# Design review: a minibinder against a Helicobacter type II restriction endonuclease

The target is a type II restriction endonuclease from Helicobacter, or possibly one domain of it.

Target sequence: MQGINYMIDSTNKALSDEIISLVEQILDSKAKDPTTDTKELESKIDSLVYKLYHLTDDEIKIIEKNKRNIISN

Starting binder sequence: MVRELIRRLKKSPPNEEVFLREAAEVAKEFRKEYGDISATTLAGAFAAIYFLNRGEEPDKELFLKLLKIIEEEE

This is the structural model for those sequences.
Amino acid sequence: MQGINYMIDSTNKALSDEIISLVEQILDSKAKDPTTDTKELESKIDSLVYKLYHLTDDEIKIIEKNKRNIISN
Amino acid sequence: MVRELIRRLKKSPPNEEVFLREAAEVAKEFRKEYGDISATTLAGAFAAIYFLNRGEEPDKELFLKLLKIIEEEE
């Protein structure tokens, strides 16, 4: 069965389009100004992805520890 | 290049081996050009788009594989 929760069945296309839209917003912003801060868009994408994979809190923690990007703090 | 990858993923997503190779290359080039985007974000987005357009349940193992490849220099 494809997509066993209510979000996946009729919303796979909508979710894909939302993720694509967020990526395109990042692209457009970086094309206009390569130094643009895109962290909010990135957080939105990450949140959608974690929901899509049905990740546990422990799994999310592991993925967040694997991030190699410098967190500006 | 990222738009071209997305277009391909929407139309005719490749097998996992090809996907990993092509998505990692696009992600590495994007990060080289702009520098500050998270590899996790690119890996998650590309893998999610891949699975959603194949009609398959997303597999976190593929996401993690892609992430590792993006972070490694060739």

All structures and outcomes here come from computational prediction, and none has been confirmed by experiment.

## The start of helix 3 and the contacts around target Tyr53

Round 1 makes the mutations Ser38→Gln/Thr41→His/Gly55→Tyr in the binder. The loop residue Ser38 hydrogen-bonds through its backbone to target Glu42. Thr41, in helix 3, rests against target Glu42 and Ile45 and bonds to Asp46, while Gly55 has no steady partner. Predicted binding is weaker, so the starting design remains the baseline, to be replaced only by an improvement. His41 keeps the old contacts, Gln38 turns to target Lys67, and Tyr55 reaches target Tyr6. Binder Thr40 and Leu52 each give up a contact, which may offset these gains.

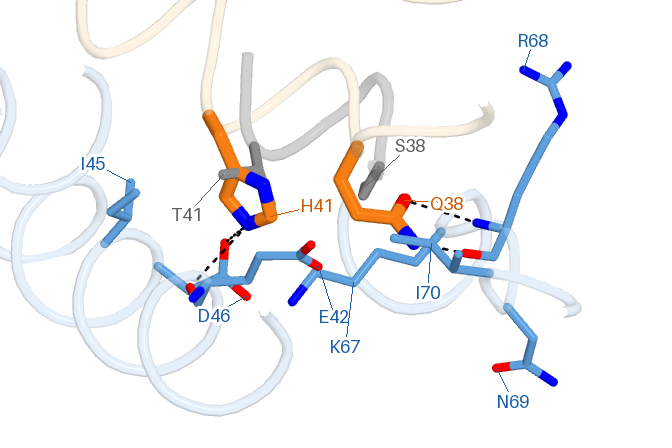
Thr41→His and Ser38→Gln near target Glu42, Asp46 and Lys67, with old side chains gray, new ones orange and target residues blue. Each close-up shows one of several predicted models, with close polar atoms joined by dashes; the description keeps to bonds found in a majority of the models.

Round 2 tries Thr41→Asn/Lys60→Gly/Glu71→Tyr. In helix 4, Lys60 lies against target Tyr53 and Leu55 and forms a salt bridge with Glu59, while Glu71 grazes target Asn66. The set is predicted to be harmless but brings no gain. In a shifted pose, Asn41 retains threonine's partners, Tyr71 brushes target Lys67, and Gly60 has almost no contact. The salt bridge therefore seems dispensable here.

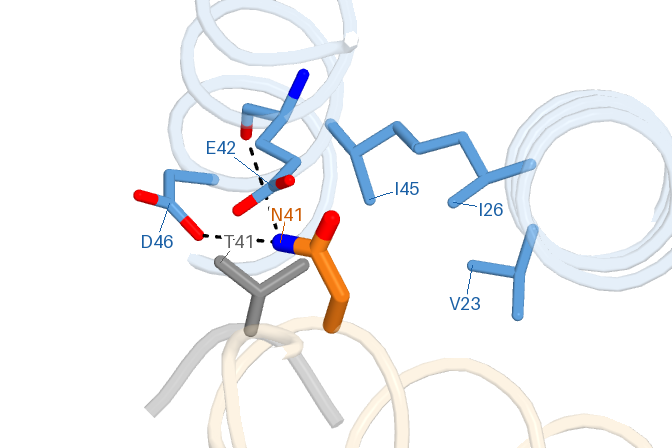
Thr41→Asn beside target Glu42, Ile45 and Asp46.

Round 3 combines Gly44→Thr/Ile49→His/Lys60→Tyr. Along helix 3, Gly44 lightly meets target Val49 and Tyr53, and Ile49 covers target Ile19 and Ile20. The modelled interface deteriorates sharply. The binder can no longer be placed reliably, so there are no new contacts to interpret. Crowding by the branched threonine, or a polar histidine facing two isoleucines, could be responsible.

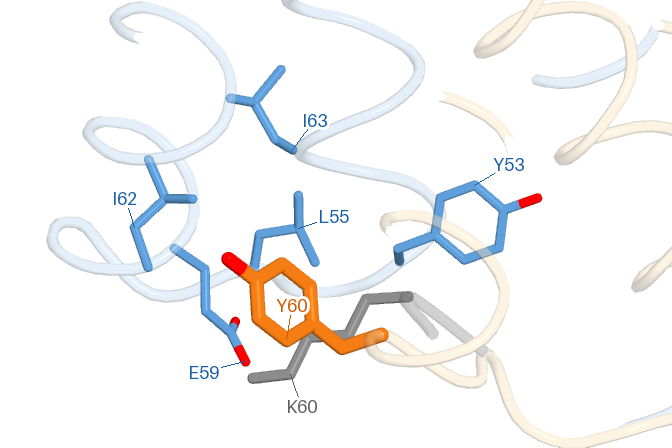
The site of Lys60→Tyr, with target Tyr53, Leu55 and Glu59.

Round 4 introduces Asp36→Gln/Thr41→Arg/Gly55→Asn/Lys60→Tyr. The newly tested position, Asp36, sits in a loop that skims target Lys30, Lys39 and Glu42. The combination is predicted to be harmful. Arg41 forms salt bridges with target Glu42 and Asp46 but also approaches the positive Lys67. Asn55 bonds to target Asp9, and Tyr60 trades the salt bridge for contact with target Ile63. Repulsion may undercut the new charge pairs, though no single mutation is isolated.

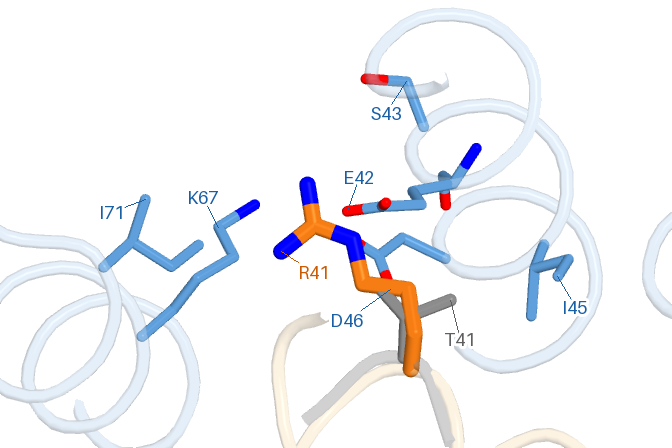
Thr41→Arg among target Glu42, Asp46 and Lys67.

Round 5 tests Ala23→Val/Thr41→Ala/Ala47→Met. Ala23 has no steady target contact, Thr41 holds its bond to target Asp46, and Ala47 just reaches target Tyr53. Predicted binding weakens. Binder Val23 stays off the interface, Ala41 keeps only target Glu42, and Met47 presses against Tyr53. The cost could lie in the contacts lost at position 41 or in the bulk added at the other two sites.

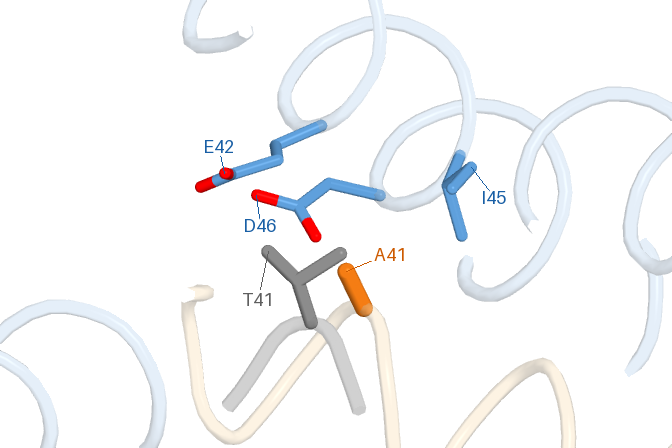
Thr41→Ala facing target Glu42, Ile45 and Asp46.

## The central face of helix 3 and its flanks

Round 6 applies Phe30→Val/Ala45→Ile/Ala48→Val/Lys60→Phe. Phe30, in helix 2, leans on target Ile26 and Leu27, and both alanines make glancing contact with a patch that includes target Ile19 and Val49. Predicted binding is much weaker. Val30 loses the target, while binder Ile45 meets target Val23, Val48 meets Ser16 and Ile19, and Phe60 leaves Tyr53. Binder Ile49 also comes off target Ile20, suggesting that larger, branched side chains keep helix 3 from seating closely.

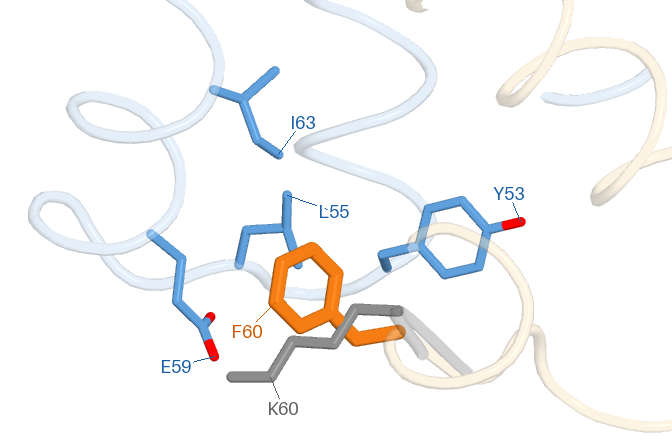
Lys60→Phe with target Tyr53, Leu55, Glu59 and Ile63.

Round 7 brings Ser12→Met/Thr41→Met/Leu52→Ile. Ser12 lies in a loop without a steady partner, whereas binder Leu52 nestles among the target's Asn12, Leu15, Ser16 and Leu52. The modelled interface is about as good as the baseline's. The pose moves, Met12 remains free, and Ile52 rests on target Lys13 and Ser16. Met41 gives up the bond to target Asp46 but reaches Val23 and Ile26, so nonpolar packing may substitute for that bond.

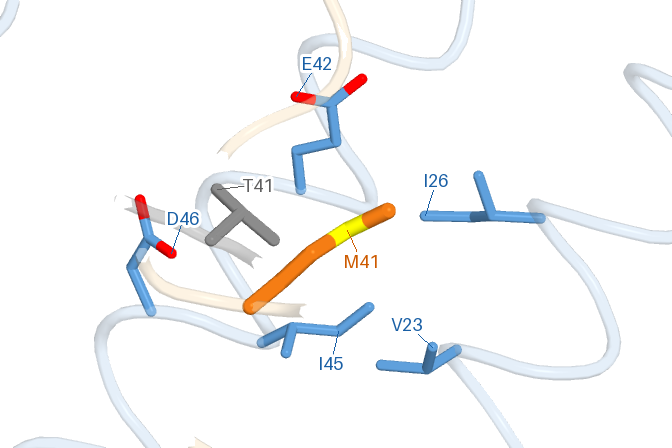
Thr41→Met near target Val23, Ile26, Glu42 and Ile45.

Round 8 makes Gly44→Ala/Ile49→Ala/Pro58→Gly. Gly44 and Ile49 face the target from helix 3, and the loop residue Pro58 sits on target Leu52 and Tyr53. Predicted binding is essentially unchanged. All three replacements touch the target only lightly. The binder resettles, with Ala45 against target Val23 and new hydrogen bonds from Ser38 and Thr41 to target Glu42, which may compensate for the lost packing.

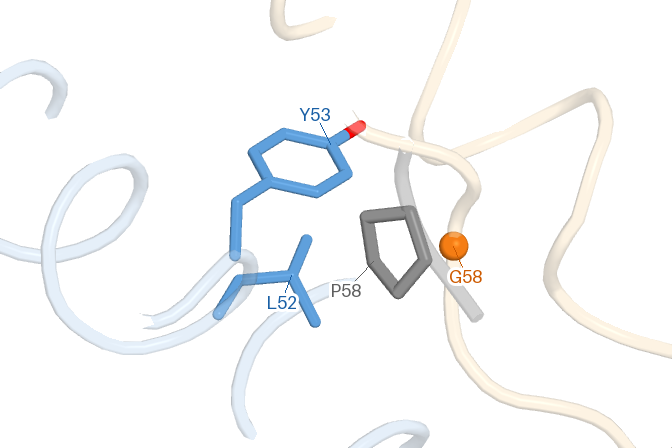
Pro58→Gly next to target Leu52 and Tyr53.

Round 9 tries Lys10→Arg/Tyr34→Gly/Ala48→Lys. Lys10, in helix 1, contacts target Ile20, Tyr34 lies on target Lys30 and Pro34, and Ala48 faces the central nonpolar patch. These mutations are predicted to be very harmful. Arg10 and Gly34 retain only faint contacts in an altered pose, while Lys48 extends to target Asn12, Ser16 and Leu52. Fitting a long, charged side chain there is probably costly, although the flanking losses may matter too.

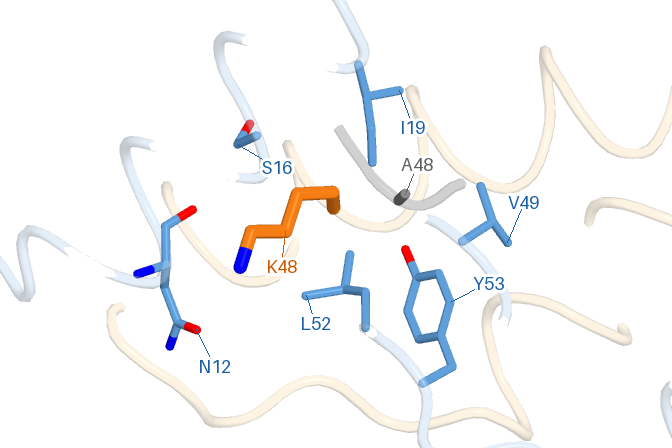
Ala48→Lys amid target Asn12, Ser16, Leu52 and Tyr53.

Round 10 combines Arg31→Pro/Tyr34→Glu/Phe51→Ile/Leu67→Phe. Arg31 and Leu67 lack steady partners, Tyr34 meets target Lys30 and Pro34, and Phe51 rests on target Tyr53. The predicted effect is neutral. Glu34 disengages and Ile51 nearly does, but Phe67 settles on target Ile62, Ile63 and Asn66, and binder Ala47 engages Tyr53. Gains and losses plausibly cancel.

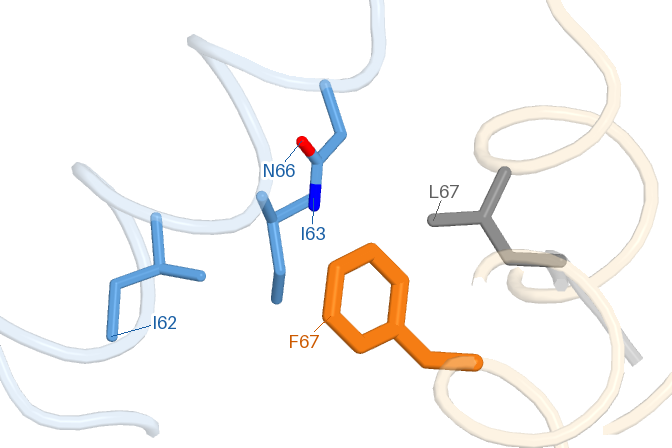
Leu67→Phe against target Ile62, Ile63 and Asn66.

Round 11 tests Ala47→Gln/Leu52→Asn/Glu71→Tyr. Of these binder residues, only Leu52 is firmly engaged, around target Leu15 and Ser16. The modelled interface deteriorates greatly. Gln47 lies on target Tyr53 and Tyr71 on Asn66 and Ile70, but Asn52 merely skims the surface. Since Tyr71 was tolerated in round 2, the likelier causes are lost hydrophobic packing at position 52 and extra bulk at 47.

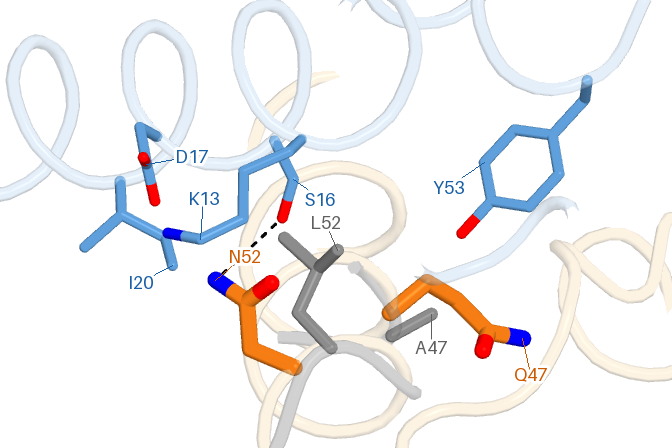
Leu52→Asn and Ala47→Gln near target Ser16, Ile20 and Tyr53, with the old binder laid onto the new pose.

## The site around target Asp46 and the interface rim

Round 12 introduces Asp36→Glu/Ala39→Leu/Thr40→Ile. Asp36 makes only light contacts, Ala39 makes no steady ones, and Thr40 touches target Ile63 and Lys67. The result is weaker predicted binding. Glu36 and Leu39 are marginal, while Ile40 adds target Asp46, Val49 and Tyr50. The pose changes, however, with Thr41 slipping off target Glu42 and binder Leu52 off Ser16. Isoleucine may fill its site at the expense of the wider fit.

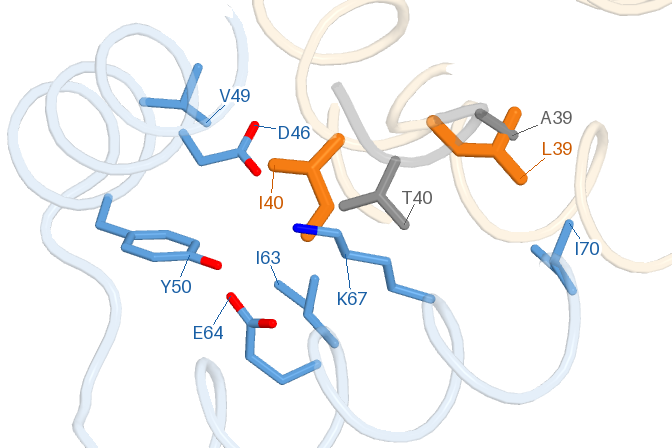
Thr40→Ile and Ala39→Leu with target Asp46, Val49, Tyr50 and Ile70.

Round 13 applies Arg3→Val/Arg31→Tyr/Gly55→Ala/Glu71→Leu. Arg3 lies on target Leu27 and pairs with Asp28, and the other three have little or no contact. Predicted binding stays about level. Val3 loses both partners and Tyr31 hardly engages, while Ala55 finds target Tyr6 and Leu71 finds Ile70. A new salt bridge from binder Lys10 to target Glu24 in the shifted pose may make up for the one removed.

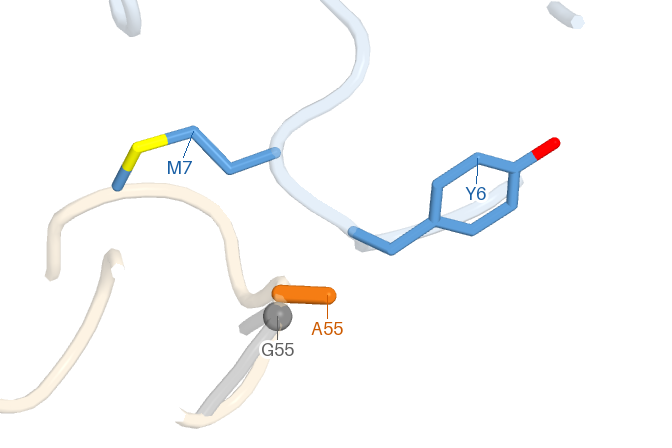
Gly55→Ala beside target Tyr6 and Met7, with the old binder superimposed on the new pose.

Round 14 makes Val2→Pro/Phe30→Ile/Thr40→Val, still on the starting design. Val2 and Phe30 both touch target Leu27, and Thr40 meets target Ile63 and Lys67. The modelled interface improves, and this design becomes the baseline. Pro2 spans target Leu27 and Ala31, Ile30 keeps Leu27, and Val40 fits against target Asp46, Val49, Tyr50 and Lys67. Binder Lys10 again pairs with target Glu24. Valine has threonine's shape with a methyl in place of the hydroxyl, which may suit this partly nonpolar site, but the three mutations share the credit.

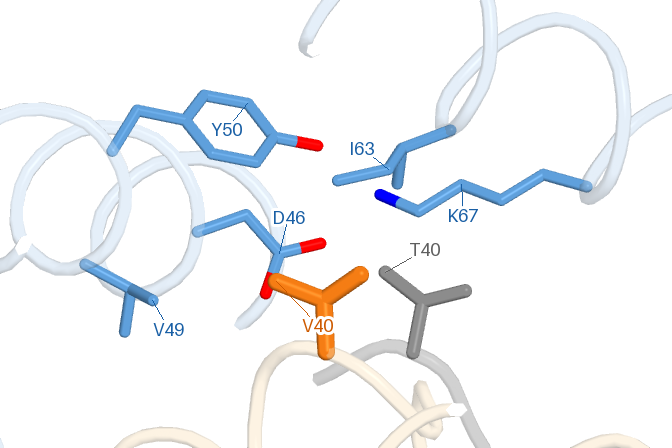
Thr40→Val among target Asp46, Val49, Tyr50 and Lys67.

Round 15 tries Lys10→Gln/Val40→Ile/Ala47→Phe. In the new baseline, Lys10 and Val40 hold the contacts just described, and Ala47 rests on target Tyr53. Predicted binding is far weaker, and the mutations are dropped. Gln10 loses the salt bridge, and Ile40 keeps only target Lys67. Phe47 still meets Tyr53, but the pose moves and binder Gly44 loses its backbone bond to that tyrosine. Crowding and the missing charge pair are both plausible causes.

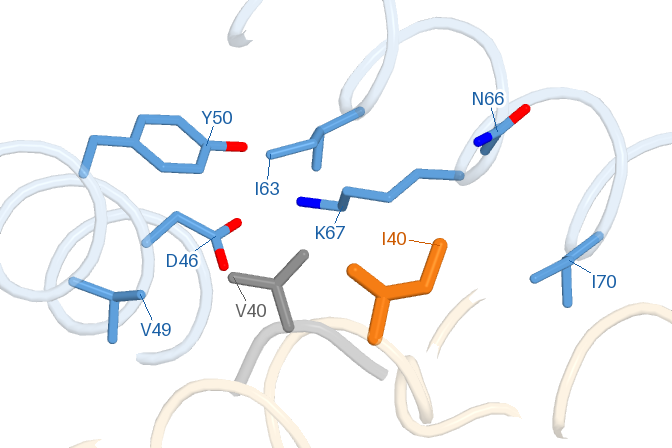
Val40→Ile with target Asp46, Val49, Tyr50 and Lys67.

Round 16 combines Met1→Ser/Thr41→Ala/Arg54→Ala/Glu71→Arg. Met1 and Arg54 have no steady partners, Glu71 grazes target Asn66, and Thr41 touches target Ile45 and bonds to Asp46 through both backbone and side chain. The set is predicted to be helpful and is kept. Ala41 preserves the packing and the backbone bond, Arg71 bonds to the backbone of target Ile63, and Ser1 and Ala54 make little or no contact. Binder Asp36 gains a backbone bond to target Lys30, and Ile37 settles on target Ile26 and Leu27. Unlike in round 5, alanine retains its hold on target Ile45 and Asp46, which may help explain the difference, though the accompanying mutations also differ.

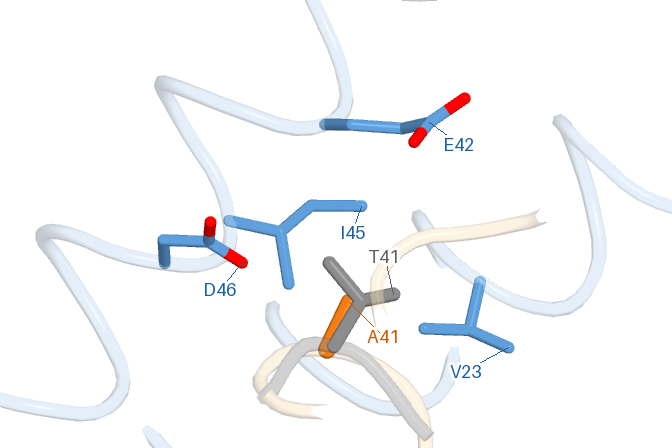
Thr41→Ala near target Val23, Glu42, Ile45 and Asp46.

## The whole interface

The best design carries the mutations of rounds 14 and 16: Met1→Ser/Val2→Pro/Phe30→Ile/Thr40→Val/Thr41→Ala/Arg54→Ala/Glu71→Arg. Its predicted binding is far stronger than the starting design's, and its interface is modelled with confidence.

Final binder sequence: SPRELIRRLKKSPPNEEVFLREAAEVAKEIRKEYGDISAVALAGAFAAIYFLNAGEEPDKELFLKLLKIIREEE

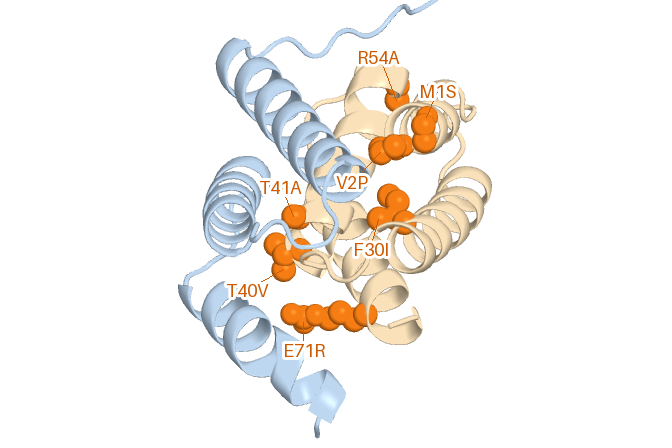
The final complex, with the target pale blue, the binder pale orange and side chains that differ from the start as orange spheres.

The predictions favor a closely seated helix 3 with a small, nonpolar face, although every round changed several residues and preferences at single positions remain inferences. Binder Gly44 and Ala48 offer backbone hydrogen bonds to target Tyr53, Ala47 and Phe51 lie against it, and Ala45 covers target Ile20 and Val23. Valine at position 40 suits the target's Asp46, Val49 and Tyr50, with alanine sufficient beside it at 41. At the far end, binder position 52 appears to need a hydrophobic side chain such as leucine or isoleucine.

Around this core, the predictions favor Pro2, Ile30 and Ile37 against target Leu27, Lys10 opposite target Glu24, and Arg71 within reach of the target backbone. The salt bridges from binder Arg3 and Lys60 appear replaceable.

The changes to avoid are those seen only in designs with weaker predicted binding: larger side chains at binder positions 45, 47 or 48, isoleucine at 40, histidine or arginine at 41, threonine at 44, polar residues at 49 or 52, and aromatic rings at 60. On this target, the models favor a close fit along helix 3 over extra contacts gained by adding bulk.